# Substitutions in a nanobody against a Streptomyces DUF1902 protein

The target was a DUF1902 domain-containing protein from Streptomyces.

Target sequence: MATTTYWTWIVECDEPGTGRRIASEGEVLAPLDATEQEIRQRLFPDLTAELQRRYGAGFQVEDLAPSCRFDRK

Starting nanobody, numbered sequentially: QVQLVESGGGLVQAGGSLRLSCTASGRTFSIAQMAWFRQAPGKEREFLATVYWSSGGTYYMDSVKGRFTISRDKGKNTVYLQMDSLKPEDTAVYYCTAIGYSEPNGRYWGQGTQVTVSS

The predicted pose of the binder on its target:
Amino acid sequence: MATTTYWTWIVECDEPGTGRRIASEGEVLAPLDATEQEIRQRLFPDLTAELQRRYGAGFQVEDLAPSCRFDRK
Amino acid sequence: QVQLVESGGGLVQAGGSLRLSCTASGRTFSIAQMAWFRQAPGKEREFLATVYWSSGGTYYMDSVKGRFTISRDKGKNTVYLQMDSLKPEDTAVYYCTAIGYSEPNGRYWGQGTQVTVSS
């Protein structure tokens, strides 16, 4: 019986202040009973680092938090 | 393509320790997460532990918490599983898995390394 599952995260929006198009998605492996809040807490530091790699060191994923969507597969 | 290569398995007496390693190589440079699973003969594959790559945050199943420690070395694209206080019930093939941010993304699995814990 599986104890973890894959979750999909999606960030798709225009960045506040700049208007820059942000469009990224991926997966995260998390416990089956994880809440969206728990996944956000575990993912956001890593997501910030990745999006800063893609869009520049000043990028702040917290400014886009309402744009992040998490769907359990 | 990304390849995951596990090493460090072997035979050990109960109460002993082993350290597994898994190195990701290939074209992807955007590891998001790595994890360890295991599968004993006749049983389903079981999640053990994961590490989120940039932050280093970890999560463990209760069955191994306190005995196993996952860690990573970002410079070597390598995840480790330190296994202490091993029991015969830990006998299994141990698999490394990775999730990448890069396109094409996906789930990557190693071929596994055998750990055998004798009484």
């Amino acid at each position: 019986m599986a104890t973890t599952t894959y979750w999909t995260w999606i960030v798709e929006c225009d960045e506040p202040g700049t208007g820059r198009r942000i469009a990224s998605e991926g997966e995260v492996l998390a416990p089956l009973d994880a809440t969206e809040q728990e996944i956000r807490q575990r993912l956001f530091p890593d997501l910030t680092a990745e999006l800063q790699r893609r869009y520049g060191a000043g990028f702040q994923v917290e400014d886009l938090a309402p744009s992040c969507r998490f769907d359990r597969k | 393509q990304v390849q995951l290569v596990e090493s460090g398995g072997g035979l050990v007496q109960a109460g002993g320790s082993l350290r597994l390693s898994c190195t990701a190589s290939g074209r992807t440079f955007s590891i998001a997460q790595m994890a360890w699973f295991r599968q004993a003969p006749g049983k389903e594959r079981e999640f053990l532990a994961t590490v989120y790559w940039s932050s280093g945050g970890t999560y463990y199943m209760d069955s191994v918490k306190g005995r196993f420690t996952i860690s990573r070395d970002k410079g070597k694209n390598t995840v480790y599983l330190q296994m202490d206080s091993l029991k015969p019930e830990d006998t299994a093939v141990y698999y490394c898995t990775a999730i990448g941010y890069s396109e094409p993304n996906g789930r990557y699995w190693g071929q596994g390394t055998q750990v055998t814990v004798s009484s």

All structures and binding effects here were computed, and none was measured in an experiment.

## Y52->K and I99->L

With Y52->K and I99->L, the candidate was predicted to bind far more weakly than the parent sequence. In CDR2, Y52 had packed against target V28 and R42 and hydrogen-bonded to the L29 backbone, while I99 in CDR3 had touched target Y6 and E27 through L29. No reliable pose emerged, though lysine may have been repelled by target R42.

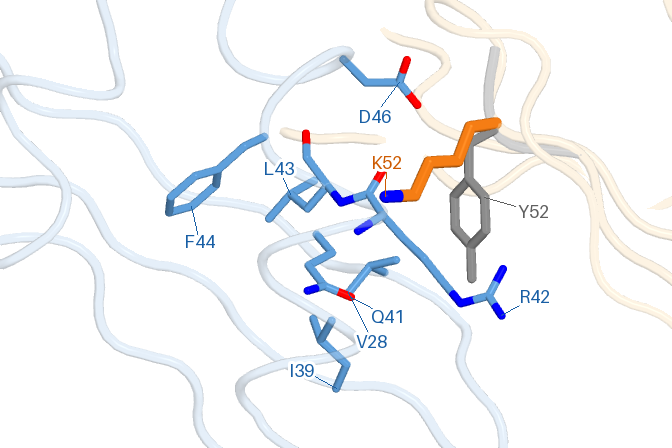
Y52->K overlaid on the earlier pose near target V28 and R42, with the old side chain gray, the new one orange and the target blue. Each close-up shows one of several predicted models, with close polar atoms joined by dashes; the text follows the consensus of the predictions, so the two can differ.

## Q33->P and Y101->R

Computed binding fell sharply with Q33->P and Y101->R. Q33 in CDR1 had hydrogen-bonded to the backbone of target L29, and Y101 in CDR3 had rested on target W9 and E50. The complex could not be modelled confidently, leaving either substitution a possible cause.

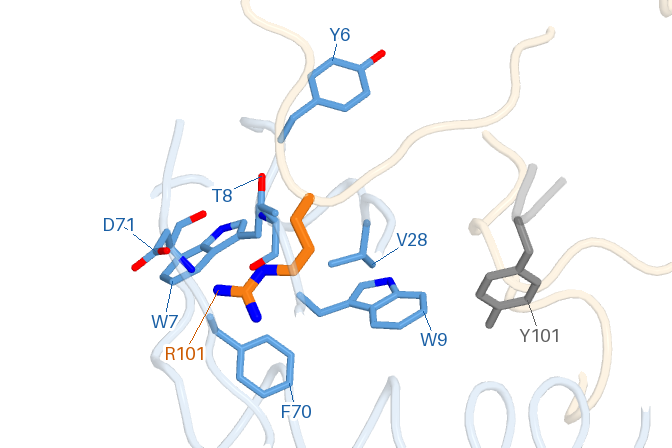
Y101->R overlaid on the earlier pose near target Y6, W9 and V28.

## Q33->M and T58->Q

The candidate carrying Q33->M and T58->Q was inferior by the score, and its pose was uncertain. Methionine lacks glutamine's hydrogen-bonding amide, which may have mattered. T58 in CDR2 had bonded to target R42 through its backbone.

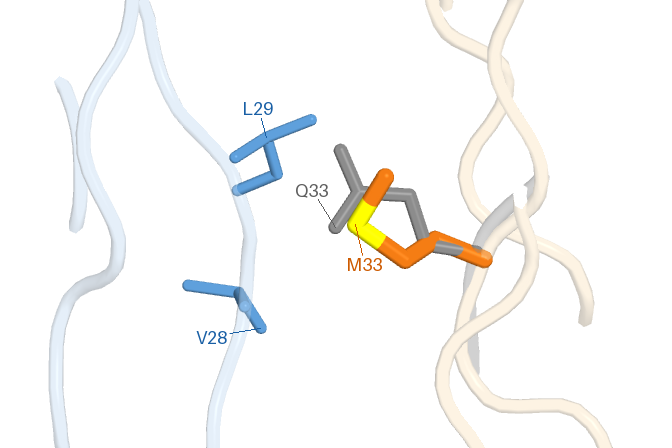
Q33->M beside target V28 and L29.

## Q33->F and Y101->D

Q33->F with Y101->D was predicted to bind much worse, without a dependable pose. Phenylalanine could not supply glutamine's side-chain hydrogen bond, and aspartate may have brought negative charge too close to target D46 and E50.

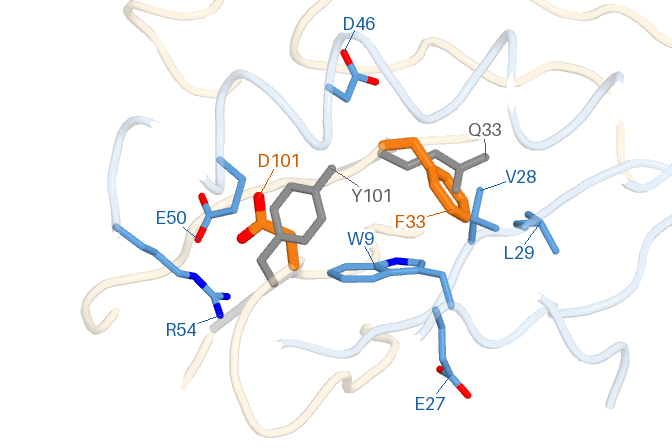
Y101->D and Q33->F overlaid on the earlier pose near target W9, L29 and E50.

## G106->N

G106->N left computed binding about level and was not kept. Neither residue at this CDR3 position made steady contact with the target, although binder S55 newly touched target P45.

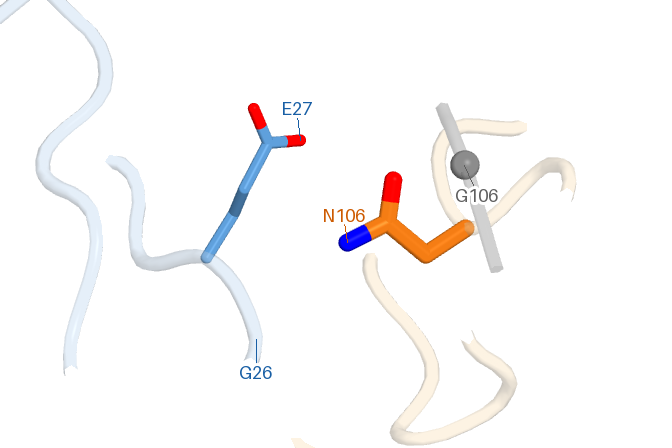
G106->N near target G26 and E27.

## Y101->L

The score hardly distinguished Y101->L from the parent sequence, which stayed. Leucine retained the packing on target W9 and E50 and the backbone bond to R54, and also reached D46, while binder S55 lost its backbone bond to D46. An aromatic ring was apparently optional here.

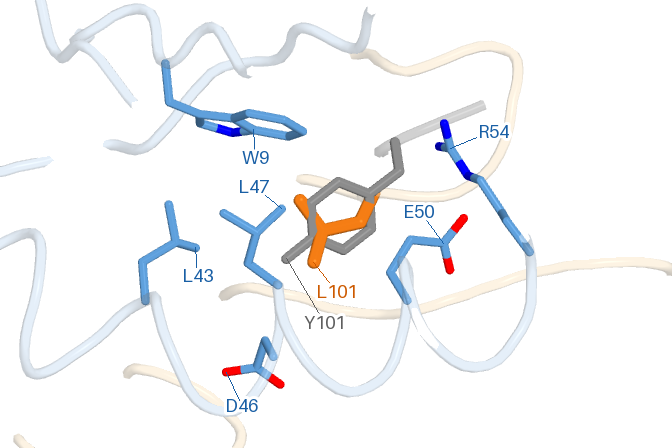
Y101->L among target W9, D46 and E50.

## Y59->W and I99->F

Y59->W with I99->F was predicted to bind about as well and was set aside. In CDR2, Y59 had touched target P31 and R42, and tryptophan added A30, A34, E38 and I39. F99, however, lost isoleucine's contacts with target E27 and V28, so gain and loss may have cancelled.

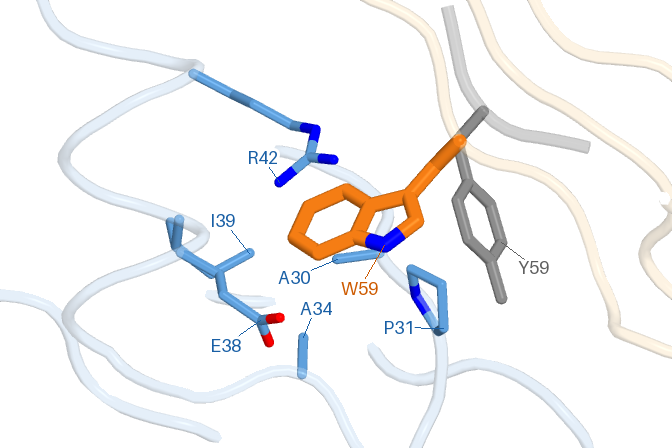
Y59->W near target P31, E38 and R42.

## A35->H and Y52->A

Computed binding went down with A35->H and Y52->A, and no trustworthy pose was found. Alanine removed the ring that had lain on target V28 and R42. Histidine added bulk in CDR1, where A35 had only grazed target L29.

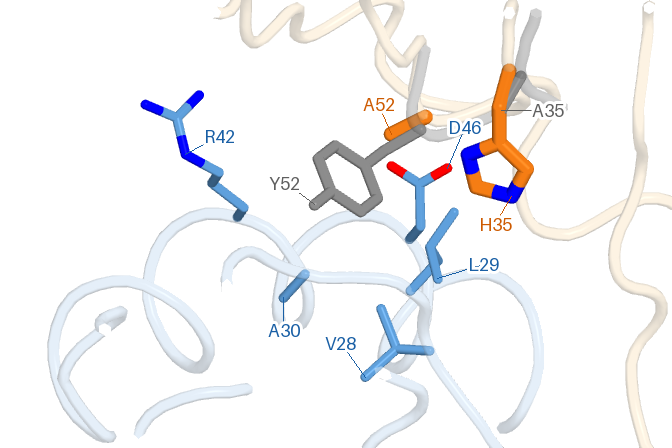
Y52->A and A35->H near target V28, L29 and R42.

## A32->Q and Y101->W

The candidate with A32->Q and Y101->W was predicted to bind more tightly and became the parent sequence. A32 in CDR1 had scarcely reached target D46, whereas glutamine hydrogen-bonded to the E27 backbone and packed against L43. Tryptophan kept tyrosine's contacts and added D46 and L47 on the target helix. Both larger side chains plausibly filled unused space, but their contributions were not separated.

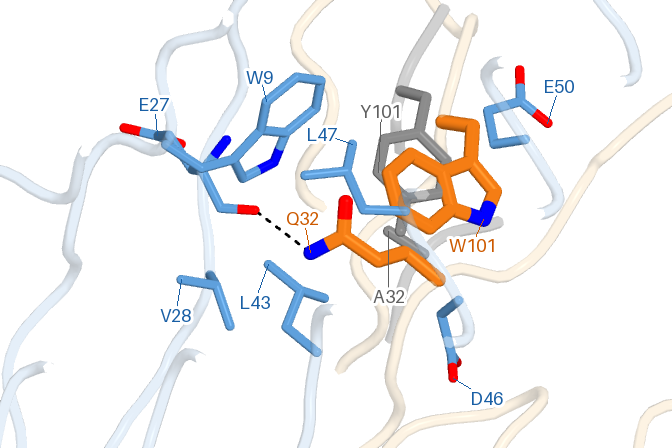
Y101->W and A32->Q among target W9, E27, L43 and L47.

## Y52->I and W101->H

Y52->I with W101->H was far inferior by the score. Isoleucine touched only target R42, giving up V28 and the bond to L29. The smaller, more polar histidine lost target W9, L47 and the bond to R54. Binder W53 and S55 each also lost a bond to target D46, suggesting that CDR2 had loosened.

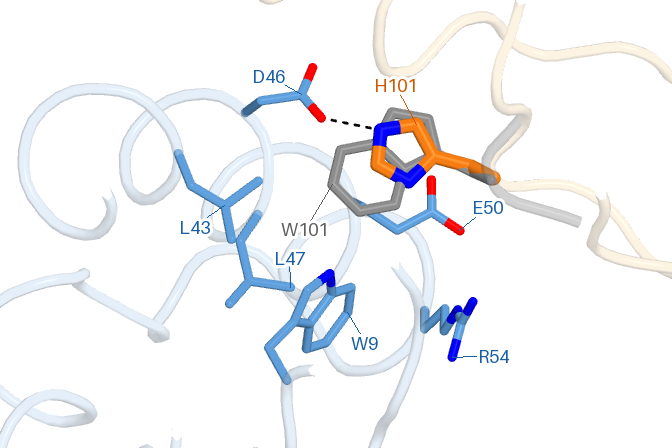
W101->H near target W9, D46 and E50.

## Y52->R and S55->P

Y52->R and S55->P lowered computed binding greatly, leaving no credible pose. Arginine may have been repelled by target R42. In CDR2, S55 had bonded to target D46 through both backbone and side chain, and proline has neither the NH nor the hydroxyl to do so.

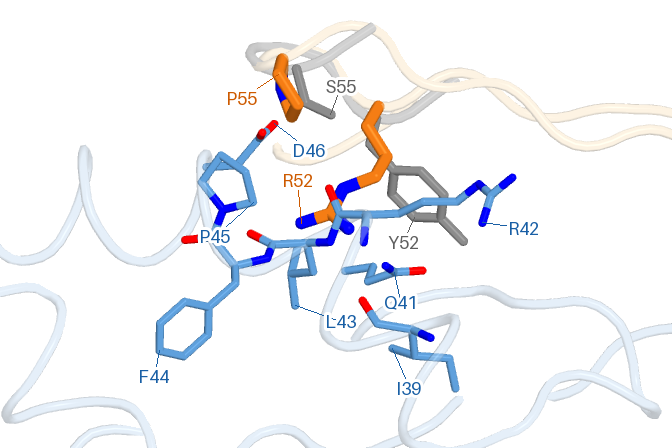
Y52->R and S55->P overlaid on the earlier pose near target R42 and D46.

## A35->R and Y52->R

Much weaker binding was predicted for A35->R with Y52->R. The pose was unresolved, but crowding near target L29 and positive charge near target R42 were both plausible causes.

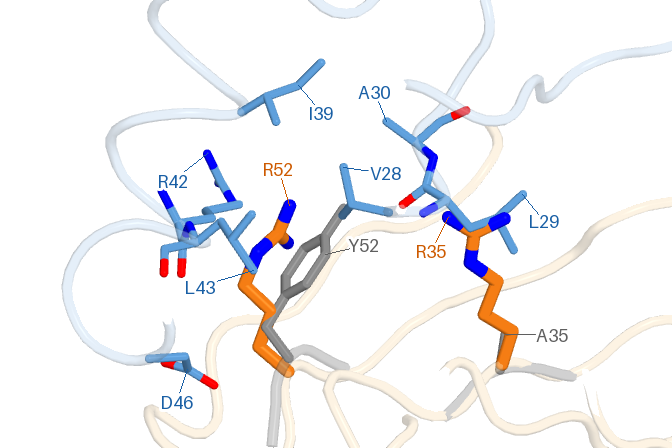
Y52->R and A35->R overlaid on the earlier pose near target L29 and R42.

## Y59->F and W101->Y

Y59->F with W101->Y made little difference to the score and was not adopted. Phenylalanine added contacts with target A30, A34, E38 and I39, and tyrosine kept tryptophan's partners while bonding to the target L47 backbone. Binder S55 lost both bonds to target D46, perhaps offsetting those gains.

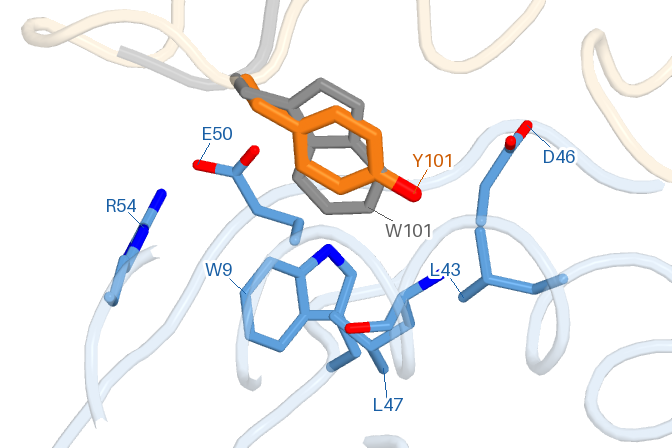
W101->Y near target W9, L47 and E50.

## Y59->F and G106->N

Predicted to bind better, the candidate with Y59->F and G106->N became the parent sequence. Without tyrosine's hydroxyl, the ring again spread from target P31 and R42 onto A30, A34, E38 and I39. N106 made no steady contact and had been neutral in an earlier background, so F59 was the likelier contributor, though it was never tested alone.

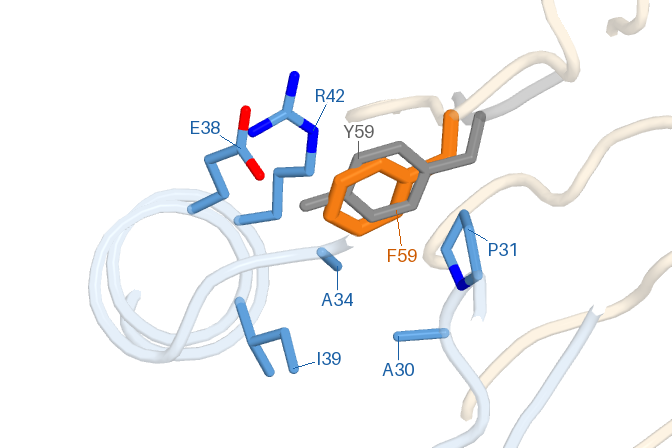
Y59->F among target A30, P31, I39 and R42.

## Y52->D

Y52->D was predicted to bind more weakly. Aspartate formed a salt bridge with target R42 but gave up the packing on V28 and L43 and the bond to L29, and neighboring CDR2 contacts were lost too. This single substitution suggested that complementary charge could not replace tyrosine's shape and reach.

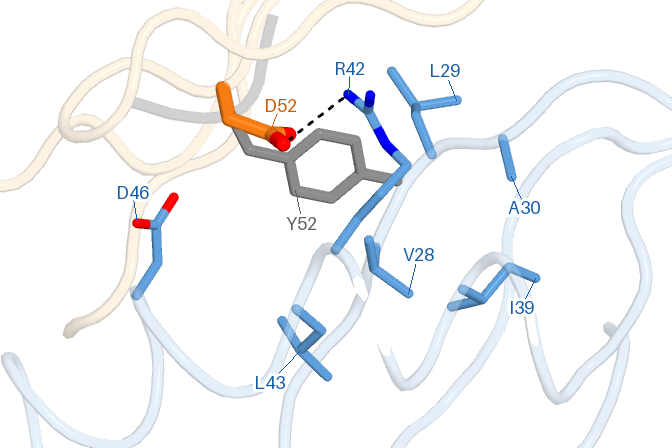
Y52->D near target V28, R42 and L43.

## G57->N

Computed binding rose greatly with G57->N, which entered the parent sequence. Glycine in CDR2 had only brushed target R42, while asparagine packed against it and hydrogen-bonded to its backbone, a bond that binder S55 gave up. Binder Q32 also gained a bond to target W9, and framework F47 and M61 reached target A30 and L32, although F59 lost target I39. The amide probably helped settle the whole interface.

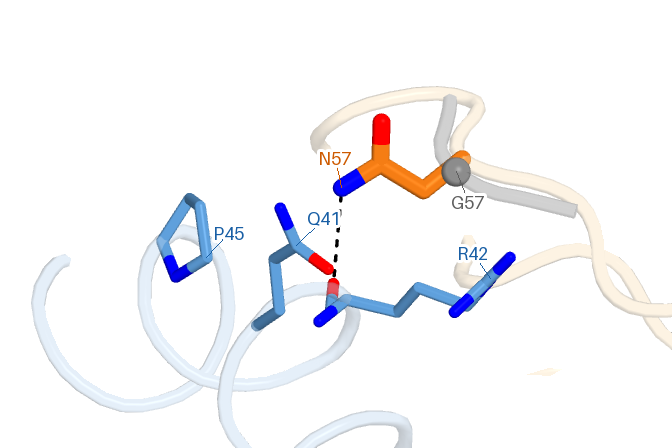
G57->N beside target Q41, R42 and P45.

## F59->Y and T97->L

F59->Y with T97->L was predicted to bind far worse. Tyrosine withdrew to target P31 and R42, and framework F47 lost target T5, A30 and P31. Position 97 in CDR3 only skimmed target Y6 and L29 with either residue. The hydroxyl may have suited this patch poorly, but leucine could also have disturbed the nanobody.

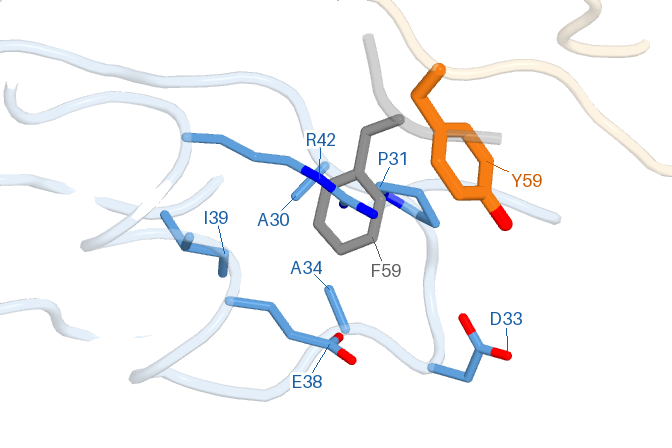
F59->Y near target P31, E38 and R42.

## A35->S and F59->S

The score was inferior with A35->S and F59->S. S59 kept target P31 and hydrogen-bonded to R42, but lost A30, A34 and E38. S35 remained marginal to target L29, so the missing ring seemed the likelier cause.

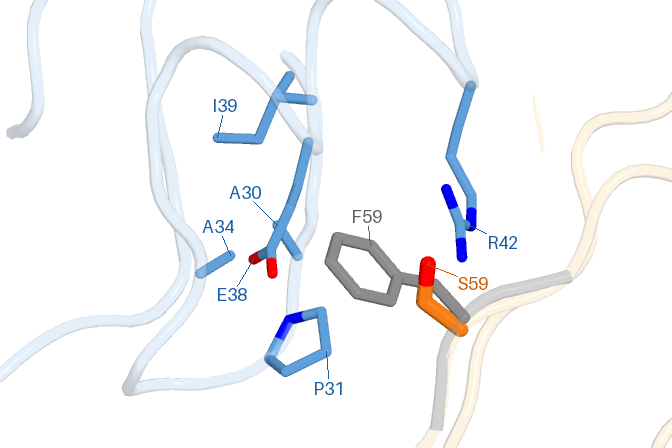
F59->S near target P31 and R42.

## The resulting design

The best design carried A32->Q, G57->N, Y59->F, Y101->W and G106->N. It had a confidently modelled interface and was predicted to bind far more tightly than the start.

Final sequence: QVQLVESGGGLVQAGGSLRLSCTASGRTFSIQQMAWFRQAPGKEREFLATVYWSSGNTFYMDSVKGRFTISRDKGKNTVYLQMDSLKPEDTAVYYCTAIGWSEPNNRYWGQGTQVTVSS

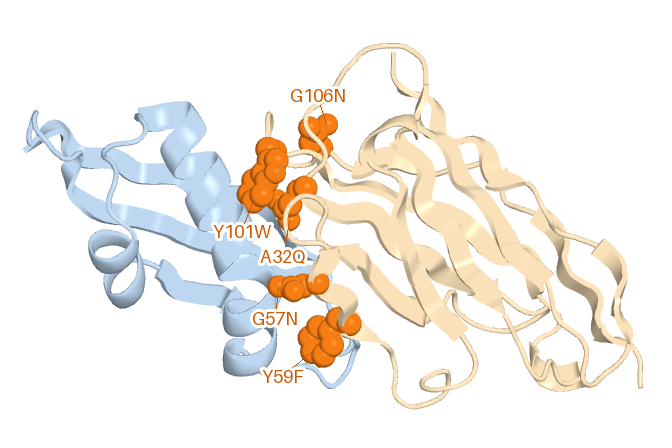
The final complex, with the target pale blue, the binder pale orange and the substituted side chains as orange spheres.

## What the predictions favored

The predictions favored a binder spanning the target's E27 to L29 strand and the helix bearing R42 and D46. Binder Y52 bridged the two, and every candidate that replaced it was inferior by the score. The clearest gain came from a small amide at binder position 57, bonded to the target R42 backbone.

The preferred design placed phenylalanine at 59 against the target's P31 loop, and a large hydrophobic side chain at 101 between target W9 and the helix. Glutamines at 32 and 33 bonded to the target strand's backbone, I99 covered that strand, and binder residues 53 to 55 held target D46.

The predictions argued against replacing Y52, even to gain a salt bridge. Less certainly, since these substitutions came in pairs, they disfavored removing Q33, charge at 101, proline at 55, bulk at 35 and a small residue at 59.